# Side-chain swaps in an antibody against bleomycin resistance protein

The target, bacterial bleomycin resistance protein: MTMIELIKATPAFPVREIDKAVQFYKDKFGFDCRHKEDTFAILVRGNIELHLWASCNYSWKWKSIFLFLKPISSGAESFLAGTHSCRIEVKGVEELYKELKEKEVLHNEKTEIESTYYGTREFAALDLYGNLLSFYENV

The starting antibody Fv, numbered sequentially along its heavy (H:) and light (L:) chains: VH: QVQLVQSGAEVKKPGASVKVSCKASGYTFTSSHAHWVRQAPGQGLEWMGRIDPLFGTTKYAPRLQDRVTMTRDTSTSTVYMELSSLRSEDTAVYYCARIPSPSKMYWGQGTTVTVSS VL: DVVMTQSPLSLPVTLGQPASISCKSSQSLEDSKGLVYLNWFQQRPGQSPRRLIYWLSDRASGVPDRFSGSGSGTDFTLKISRVEAEDVGVYYCMQMLQGIRTFGQGTRLEIK

Modelled complex:
């Protein structure tokens, strides 16, 4: 009898152009590209793996009508670029904030690192299409 | 080794334009913003603006935004600053600067622009 | 526009003695969580500027520990615990709130 064990989840982000997105994640967020195809890429940094899927930039309303009728690879390719988010646990979140502030990729110009009552320090950043990365550290 | 090499000194008349270049080497050109800072003779530093060379997006100091244009050429790893409608008070040394990480900042050697009537 | 005001504008100092440079901003550079959007720069005679301090108190690579930054809100200080001959130059504070940068007018440090 095989015991069921969930091991980890891998975020999948819809992006418009794979090559541009890979370059952005390398240069701004420090990811390495482990695998790249015309419509898909695998990015890694430390223990974090992130998948990028090319998304159609045309009306997703037409695509969403057909979602119930077709199998999809990850789901991300069926949505508009920049519509997904994830949370990433970090060691050294304040230093990452300072780095990303200099690169001007925070959620907006007024984004601050927040200390929460439940014991984290955290902030949000955006990729080139508006996908949200929330970085946090348990204190 | 990181280097920022700027174009040579220029002498211009009032009303003309000047375009200063800054060529980067020794690091990934698109990984950091390029900033332009100028210094008039005997005066302090003035931030002019910055360009993100990855996509060419810019932000300018409000005082200069009507006269300054920053561009880049990724094939030559070079950023440009163009200042139009030159006045005598635009006489300055123009620096490019890059910040690949919070602890490290690199500066070009400076380009003297003289505006004389 | 955030205005940065330095004092003194000229600072003659005896070698080996401490020096202190003040910088005041027209609006708070401290966010609600205590991060301060302030840098300090040094420009030695005939050279390009270099960054000494970023984010109020973090020393840039290669900057000696005799340099320190402190302050809060709108009032900031750069201290040199023991001035050396190589410290001669002009010192600038700079704010980086919301992407626009403005420098103070500079403080010239000279050896008496």

All structures and binding outcomes here were computed from models of the complex, not measured.

## Round 1: L:W55Q

The swap L:W55Q was predicted to weaken binding, so the starting design remained the reference, the best design so far. A smaller, polar amide replaced an aromatic ring in CDR-L2. Neither design could be placed reliably on the target, so contacts could not explain the difference.

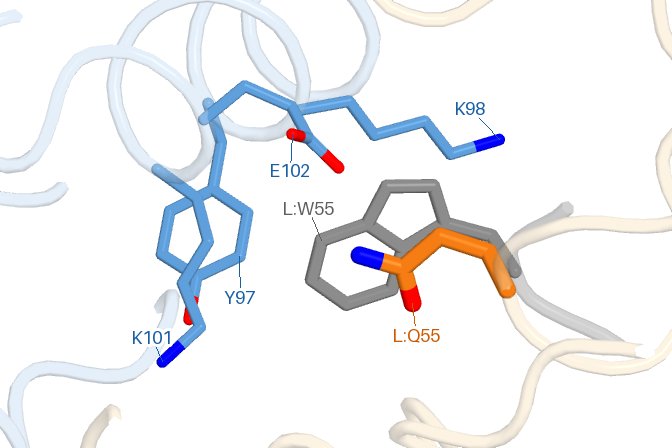
L:W55Q, with the old side chain in gray, the new one in orange and target Tyr97, Lys98, Lys101 and Glu102 in blue. Each close-up shows one of several predicted models, with close polar atoms joined by dashes; the text counts only contacts that most of the models share.

## Round 2: L:K33E

With L:K33E, the antibody was predicted to bind far better and became the reference. The complex now had a well-defined arrangement. In CDR-L1, L:Glu33 formed a salt bridge with target Arg121, hydrogen-bonded to the side chain and backbone of Ser115, and rested against Ile113. Reversing the charge probably turned repulsion from that arginine into attraction.

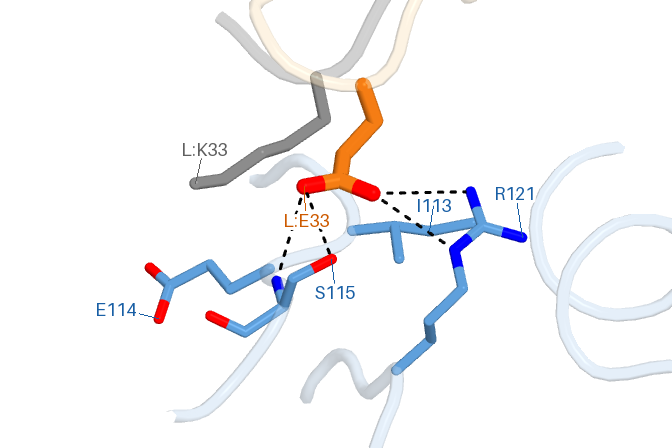
L:K33E beside target Ile113, Glu114, Ser115 and Arg121.

## Round 3: H:H33K/L:L97R

The modelled interaction got weaker with H:H33K/L:L97R, and the pair was dropped. In CDR-H1, H:Lys33 kept histidine's hydrogen bond to the target Lys103 backbone and added a salt bridge to Glu104, but lost the packing against Lys103. In CDR-L3, L:Arg97 traded a backbone hydrogen bond to target Lys101 for a salt bridge to Glu112. The new charge pairs apparently did not repay the losses, though neither swap could be blamed alone.

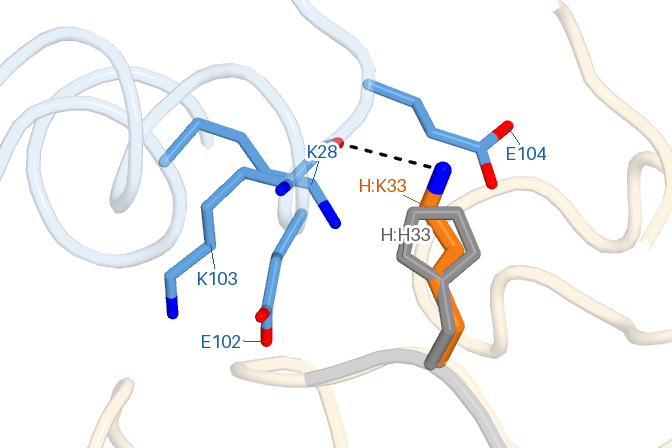
H:H33K with target Lys28, Glu102, Lys103 and Glu104.

## Round 4: L:L35D/L:Y37W

L:L35D/L:Y37W made binding far less likely, by the model, and was rejected. In the reference's CDR-L1, L:Leu35 lay against target Glu94 and Tyr97, while L:Tyr37 hydrogen-bonded to Tyr97 and touched Lys101. The variant had no reliable placement. Aspartate may have been repelled by Glu94, or tryptophan may have fitted poorly in tyrosine's place.

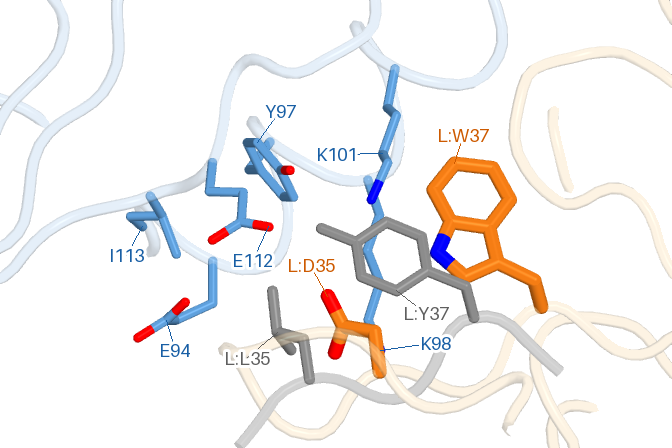
L:L35D/L:Y37W near target Glu94, Tyr97, Lys98 and Lys101.

## Round 5: L:R101N

The L:R101N variant was predicted to bind far worse and was discarded. L:Arg101 in CDR-L3 had formed a salt bridge with target Glu102, and with a short, neutral asparagine the model found no convincing complex. The loss could have reflected arginine's bulk as well as its charge.

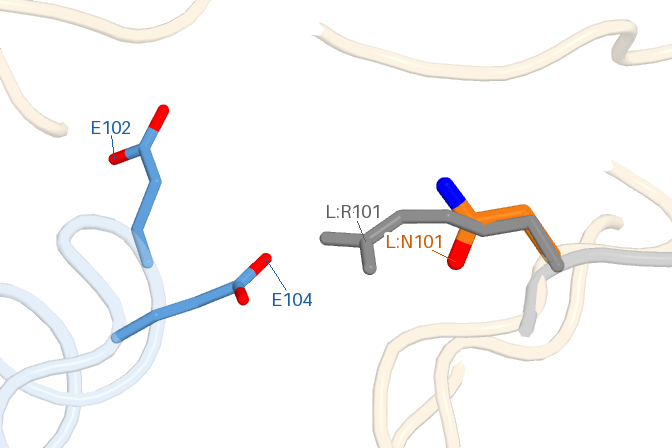
L:R101N next to target Glu102 and Glu104.

## Round 6: H:D52E

H:D52E weakened the modelled interaction, leaving the reference in place. Both acids formed a salt bridge from CDR-H2 to target Lys28, but glutamate also pressed against that lysine, and H:Leu54 lost its contact with it. One extra methylene seemed enough to disturb a neighbour's fit.

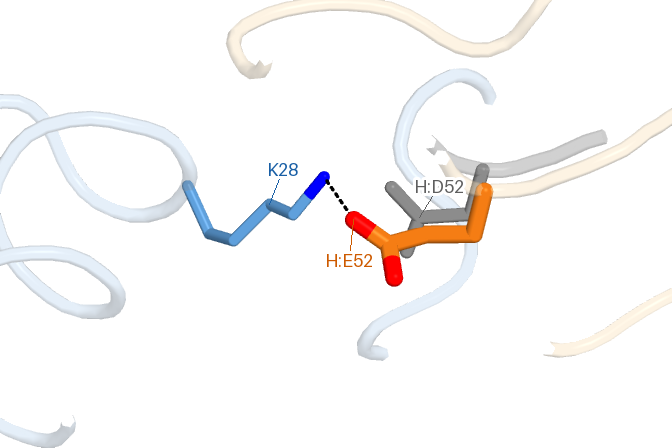
H:D52E alongside target Lys28.

## Round 7: H:I99F/L:W55Y

Predicted binding was about the same after H:I99F/L:W55Y, so the pair was not kept. In CDR-H3, H:Phe99 touched target Glu102 as isoleucine had. L:Tyr55 reached only target Lys98, whereas tryptophan had also covered Tyr97 and Lys101. New salt bridges, from H:Lys59 to target Glu104 and from L:Arg51 to Glu102, may have compensated.

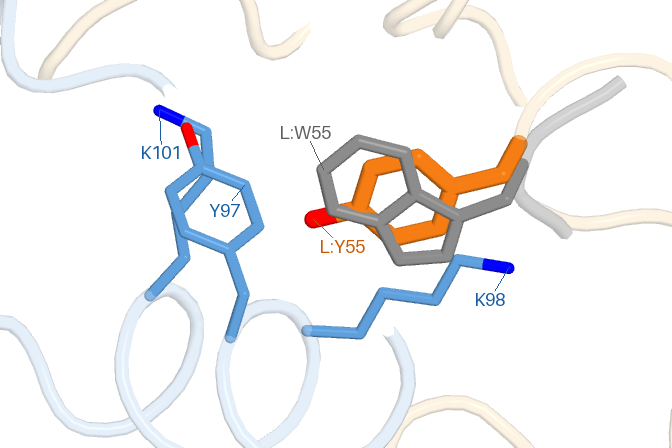
L:W55Y with target Tyr97, Lys98 and Lys101.

## Round 8: L:G99R

L:G99R was predicted to strengthen binding and joined L:K33E in the reference. The CDR-L3 glycine had only grazed target Glu109. Arginine lay against both Glu104 and Glu109, with a salt bridge to the former and a hydrogen bond from its backbone to the latter. Filling this space apparently outweighed the loss of a salt bridge between H:Lys59 and target Glu109.

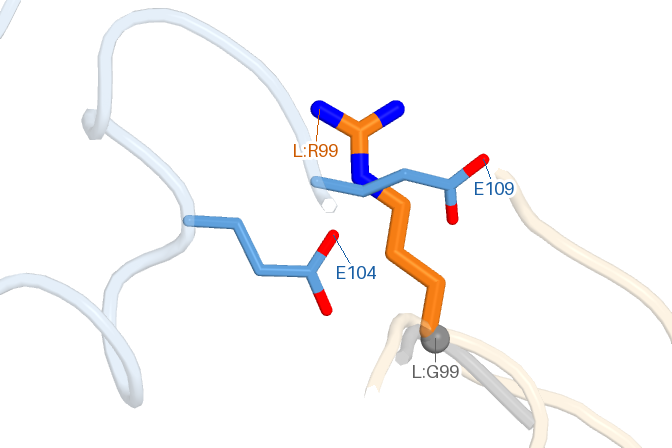
L:G99R beside target Glu104 and Glu109.

## Round 9: H:H33E

By the model, the H:H33E variant was far less likely to bind, and it was set aside. H:His33 had nestled against target Lys103 and Glu104 and hydrogen-bonded to the Lys103 backbone. With glutamate, the antibody's placement became uncertain, plausibly because a negative charge now faced Glu104 and nearby Glu102.

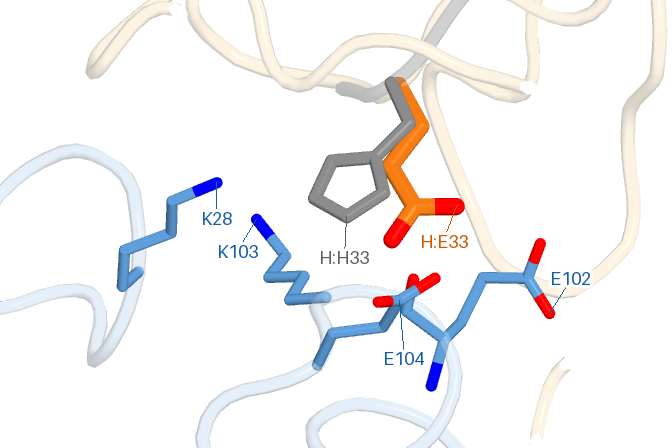
H:H33E laid onto the reference's pose, with target Lys28, Glu102, Lys103 and Glu104.

## Round 10: H:H33T

H:H33T gave weaker predicted binding and was not retained. Threonine only brushed target Glu102 and Glu104, giving up histidine's packing and hydrogen bond. Its short, branched side chain probably could not span the gap.

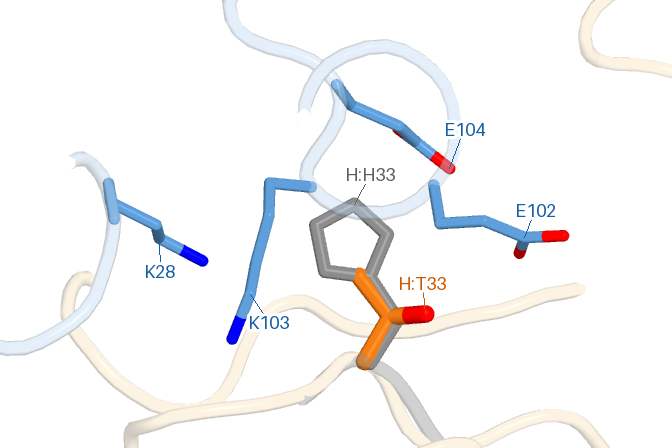
H:H33T near target Lys28, Glu102, Lys103 and Glu104.

## Round 11: H:H33L/H:F55L

The modelled interaction got stronger with H:H33L/H:F55L, and both swaps entered the reference. H:Leu33 kept only the packing against target Glu104. In CDR-H2, H:Leu55 still met target Phe24 but gave up Lys20 and Leu128. Elsewhere, H:Arg50 settled against target Glu104, while Glu102 gained a salt bridge from L:Arg51 and packing from L:Met96. The leucines may have let their neighbours sit better, but their separate contributions were unknown.

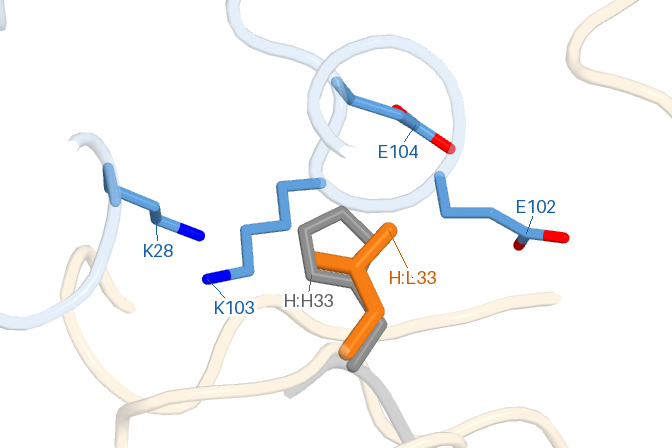
H:H33L with target Lys28, Glu102, Lys103 and Glu104.

## Round 12: H:L33W

H:L33W was predicted to weaken binding greatly, so leucine stayed. Tryptophan restored the hydrogen bond and packing that histidine had made with target Lys103. However, H:Leu54 lost contact with target Lys28, and L:Arg101 lost its salt bridge to Glu102. The large ring may have pushed the surrounding interface out of register.

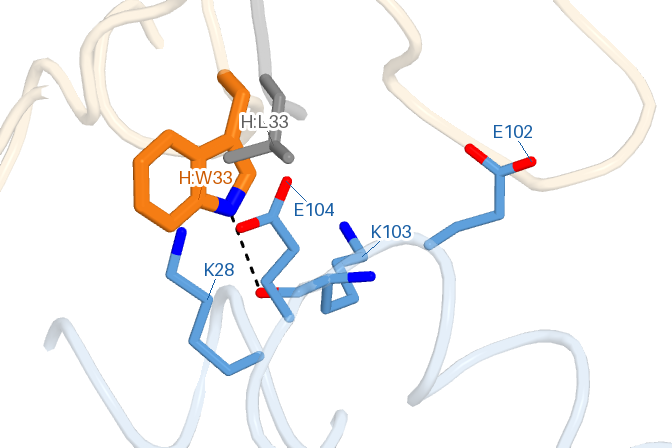
H:L33W beside target Lys28, Glu102, Lys103 and Glu104.

## Round 13: H:I99V

H:I99V left predicted binding essentially unchanged, and the reference stood. Isoleucine and valine both only skimmed target Glu102, so there was little packing to lose. The salt bridge from L:Arg101 to Glu102 also disappeared, suggesting that this pairing was dispensable here.

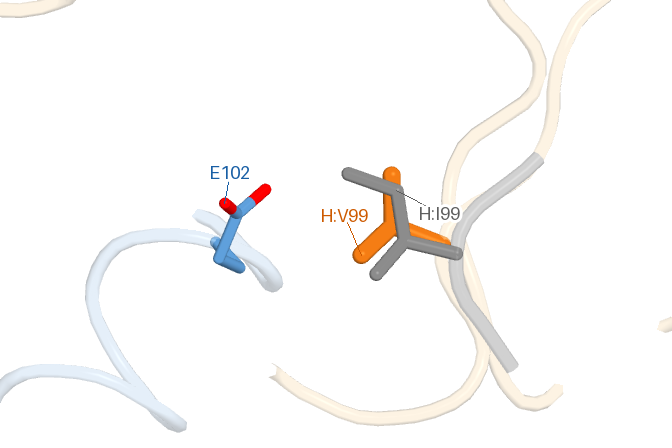
H:I99V next to target Glu102.

## Round 14: L:S32H

The L:S32H variant was predicted to bind about as well as the reference and was not adopted. Serine and histidine each made only glancing contact with target Glu112, so this CDR-L1 side chain probably contributed little.

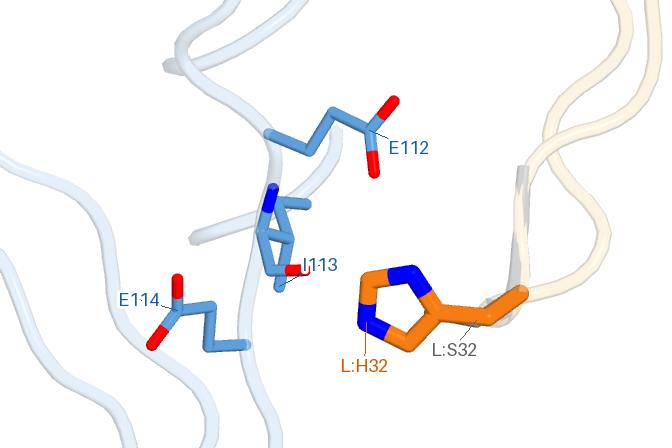
L:S32H near target Glu112, Ile113 and Glu114.

## Round 15: L:L35K/L:W55Q

With L:L35K/L:W55Q, the modelled interaction became far weaker, and both swaps were rejected. L:Lys35 gained a salt bridge to target Glu94, but left Tyr97 and brought its positive charge close to Arg121. L:Gln55 touched only target Lys98, losing Tyr97 and Lys101. Stripping hydrophobic cover from this helix was a likely cause, consistent with rounds 1 and 4, though each swap's share was unclear.

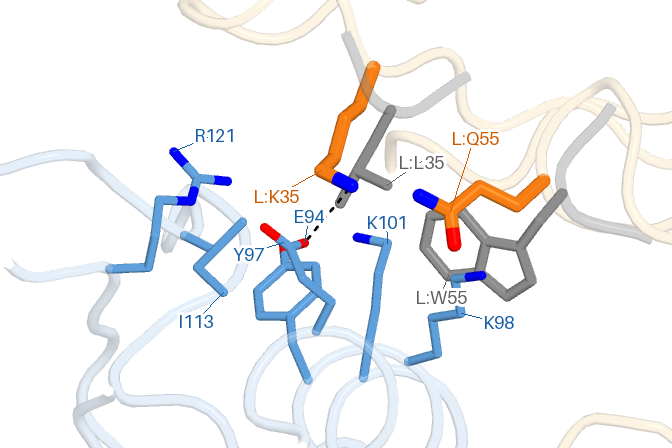
L:L35K/L:W55Q with target Glu94, Tyr97, Lys98, Lys101 and Arg121.

## Round 16: L:Y37R

L:Y37R made no appreciable difference to predicted binding, so tyrosine stayed. Arginine preserved the hydrogen bond to target Tyr97 and the packing against Lys101, despite sharing that lysine's charge. Those two contacts may have mattered more than the aromatic ring itself.

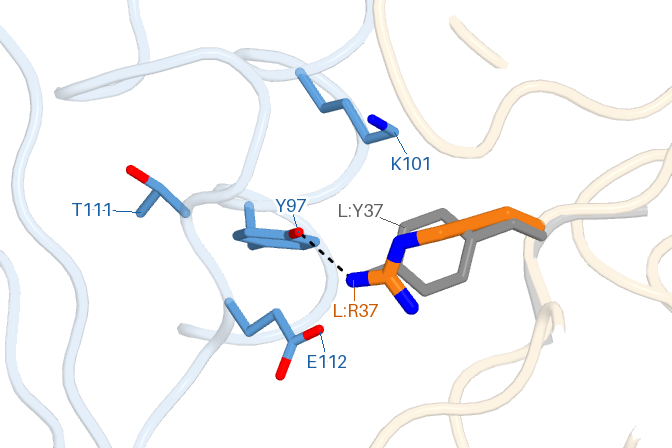
L:Y37R beside target Tyr97, Lys101, Thr111 and Glu112.

## Round 17: L:R99L

After L:R99L, binding was about equally likely by the model, and arginine was retained. Leucine still lay against target Glu109 but lacked the hydrogen bond to it and the salt bridge to Glu104. This suggested that the gain in round 8 owed more to filling space than to adding charge.

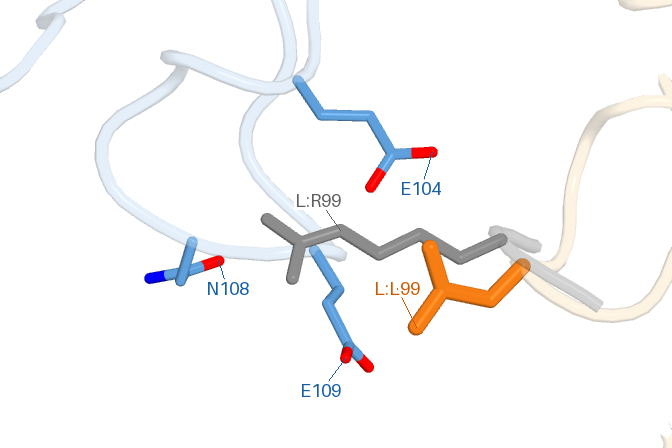
L:R99L with target Glu104, Asn108 and Glu109.

## The final design

The best design was the reference from round 11, carrying H:H33L/H:F55L/L:K33E/L:G99R. It had a confidently modelled interface and was predicted to bind far better than the start.

Its sequences: VH: QVQLVQSGAEVKKPGASVKVSCKASGYTFTSSLAHWVRQAPGQGLEWMGRIDPLLGTTKYAPRLQDRVTMTRDTSTSTVYMELSSLRSEDTAVYYCARIPSPSKMYWGQGTTVTVSS VL: DVVMTQSPLSLPVTLGQPASISCKSSQSLEDSEGLVYLNWFQQRPGQSPRRLIYWLSDRASGVPDRFSGSGSGTDFTLKISRVEAEDVGVYYCMQMLQRIRTFGQGTRLEIK

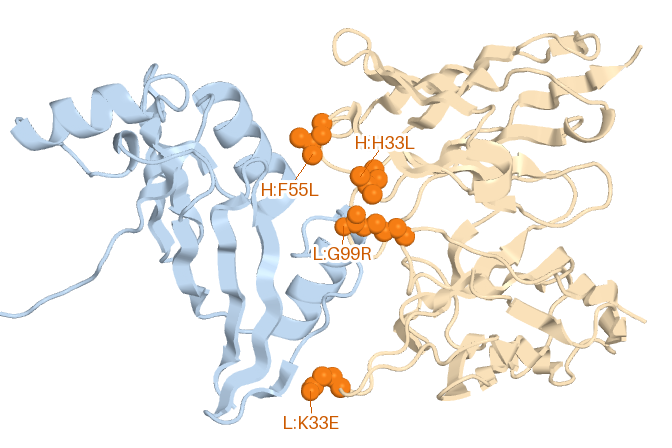
The final complex, with the target in pale blue, the antibody in pale orange and the side chains changed from the start as orange spheres.

## What this target wants from a binder

The predictions most clearly favored an acid at L:33, facing target Arg121 and Ser115. Along the target helix from Glu94 to Lys101, they favored hydrophobic L:Leu35, an aromatic residue at L:55 and a long, hydrogen-bonding side chain at L:37. Both variants with a charge at L:35 fared far worse, although each carried a second swap.

Around target Glu102, Glu104 and Glu109, the models preferred arginine to asparagine at L:101 and a substantial side chain at L:99, where arginine and leucine served about equally. H:33 appeared to need a medium-sized, uncharged residue: histidine or, better, leucine together with H:Leu55, which lay against target Phe24. At target Lys28, the shorter acid H:Asp52 was preferred.

The predictions argued against lysine at L:33, glutamine at L:55, and an acidic, short or very bulky residue at H:33. Overall, they favored side chains that matched the local charge and fitted without disturbing their neighbours, while an added salt bridge was no guarantee of stronger predicted binding.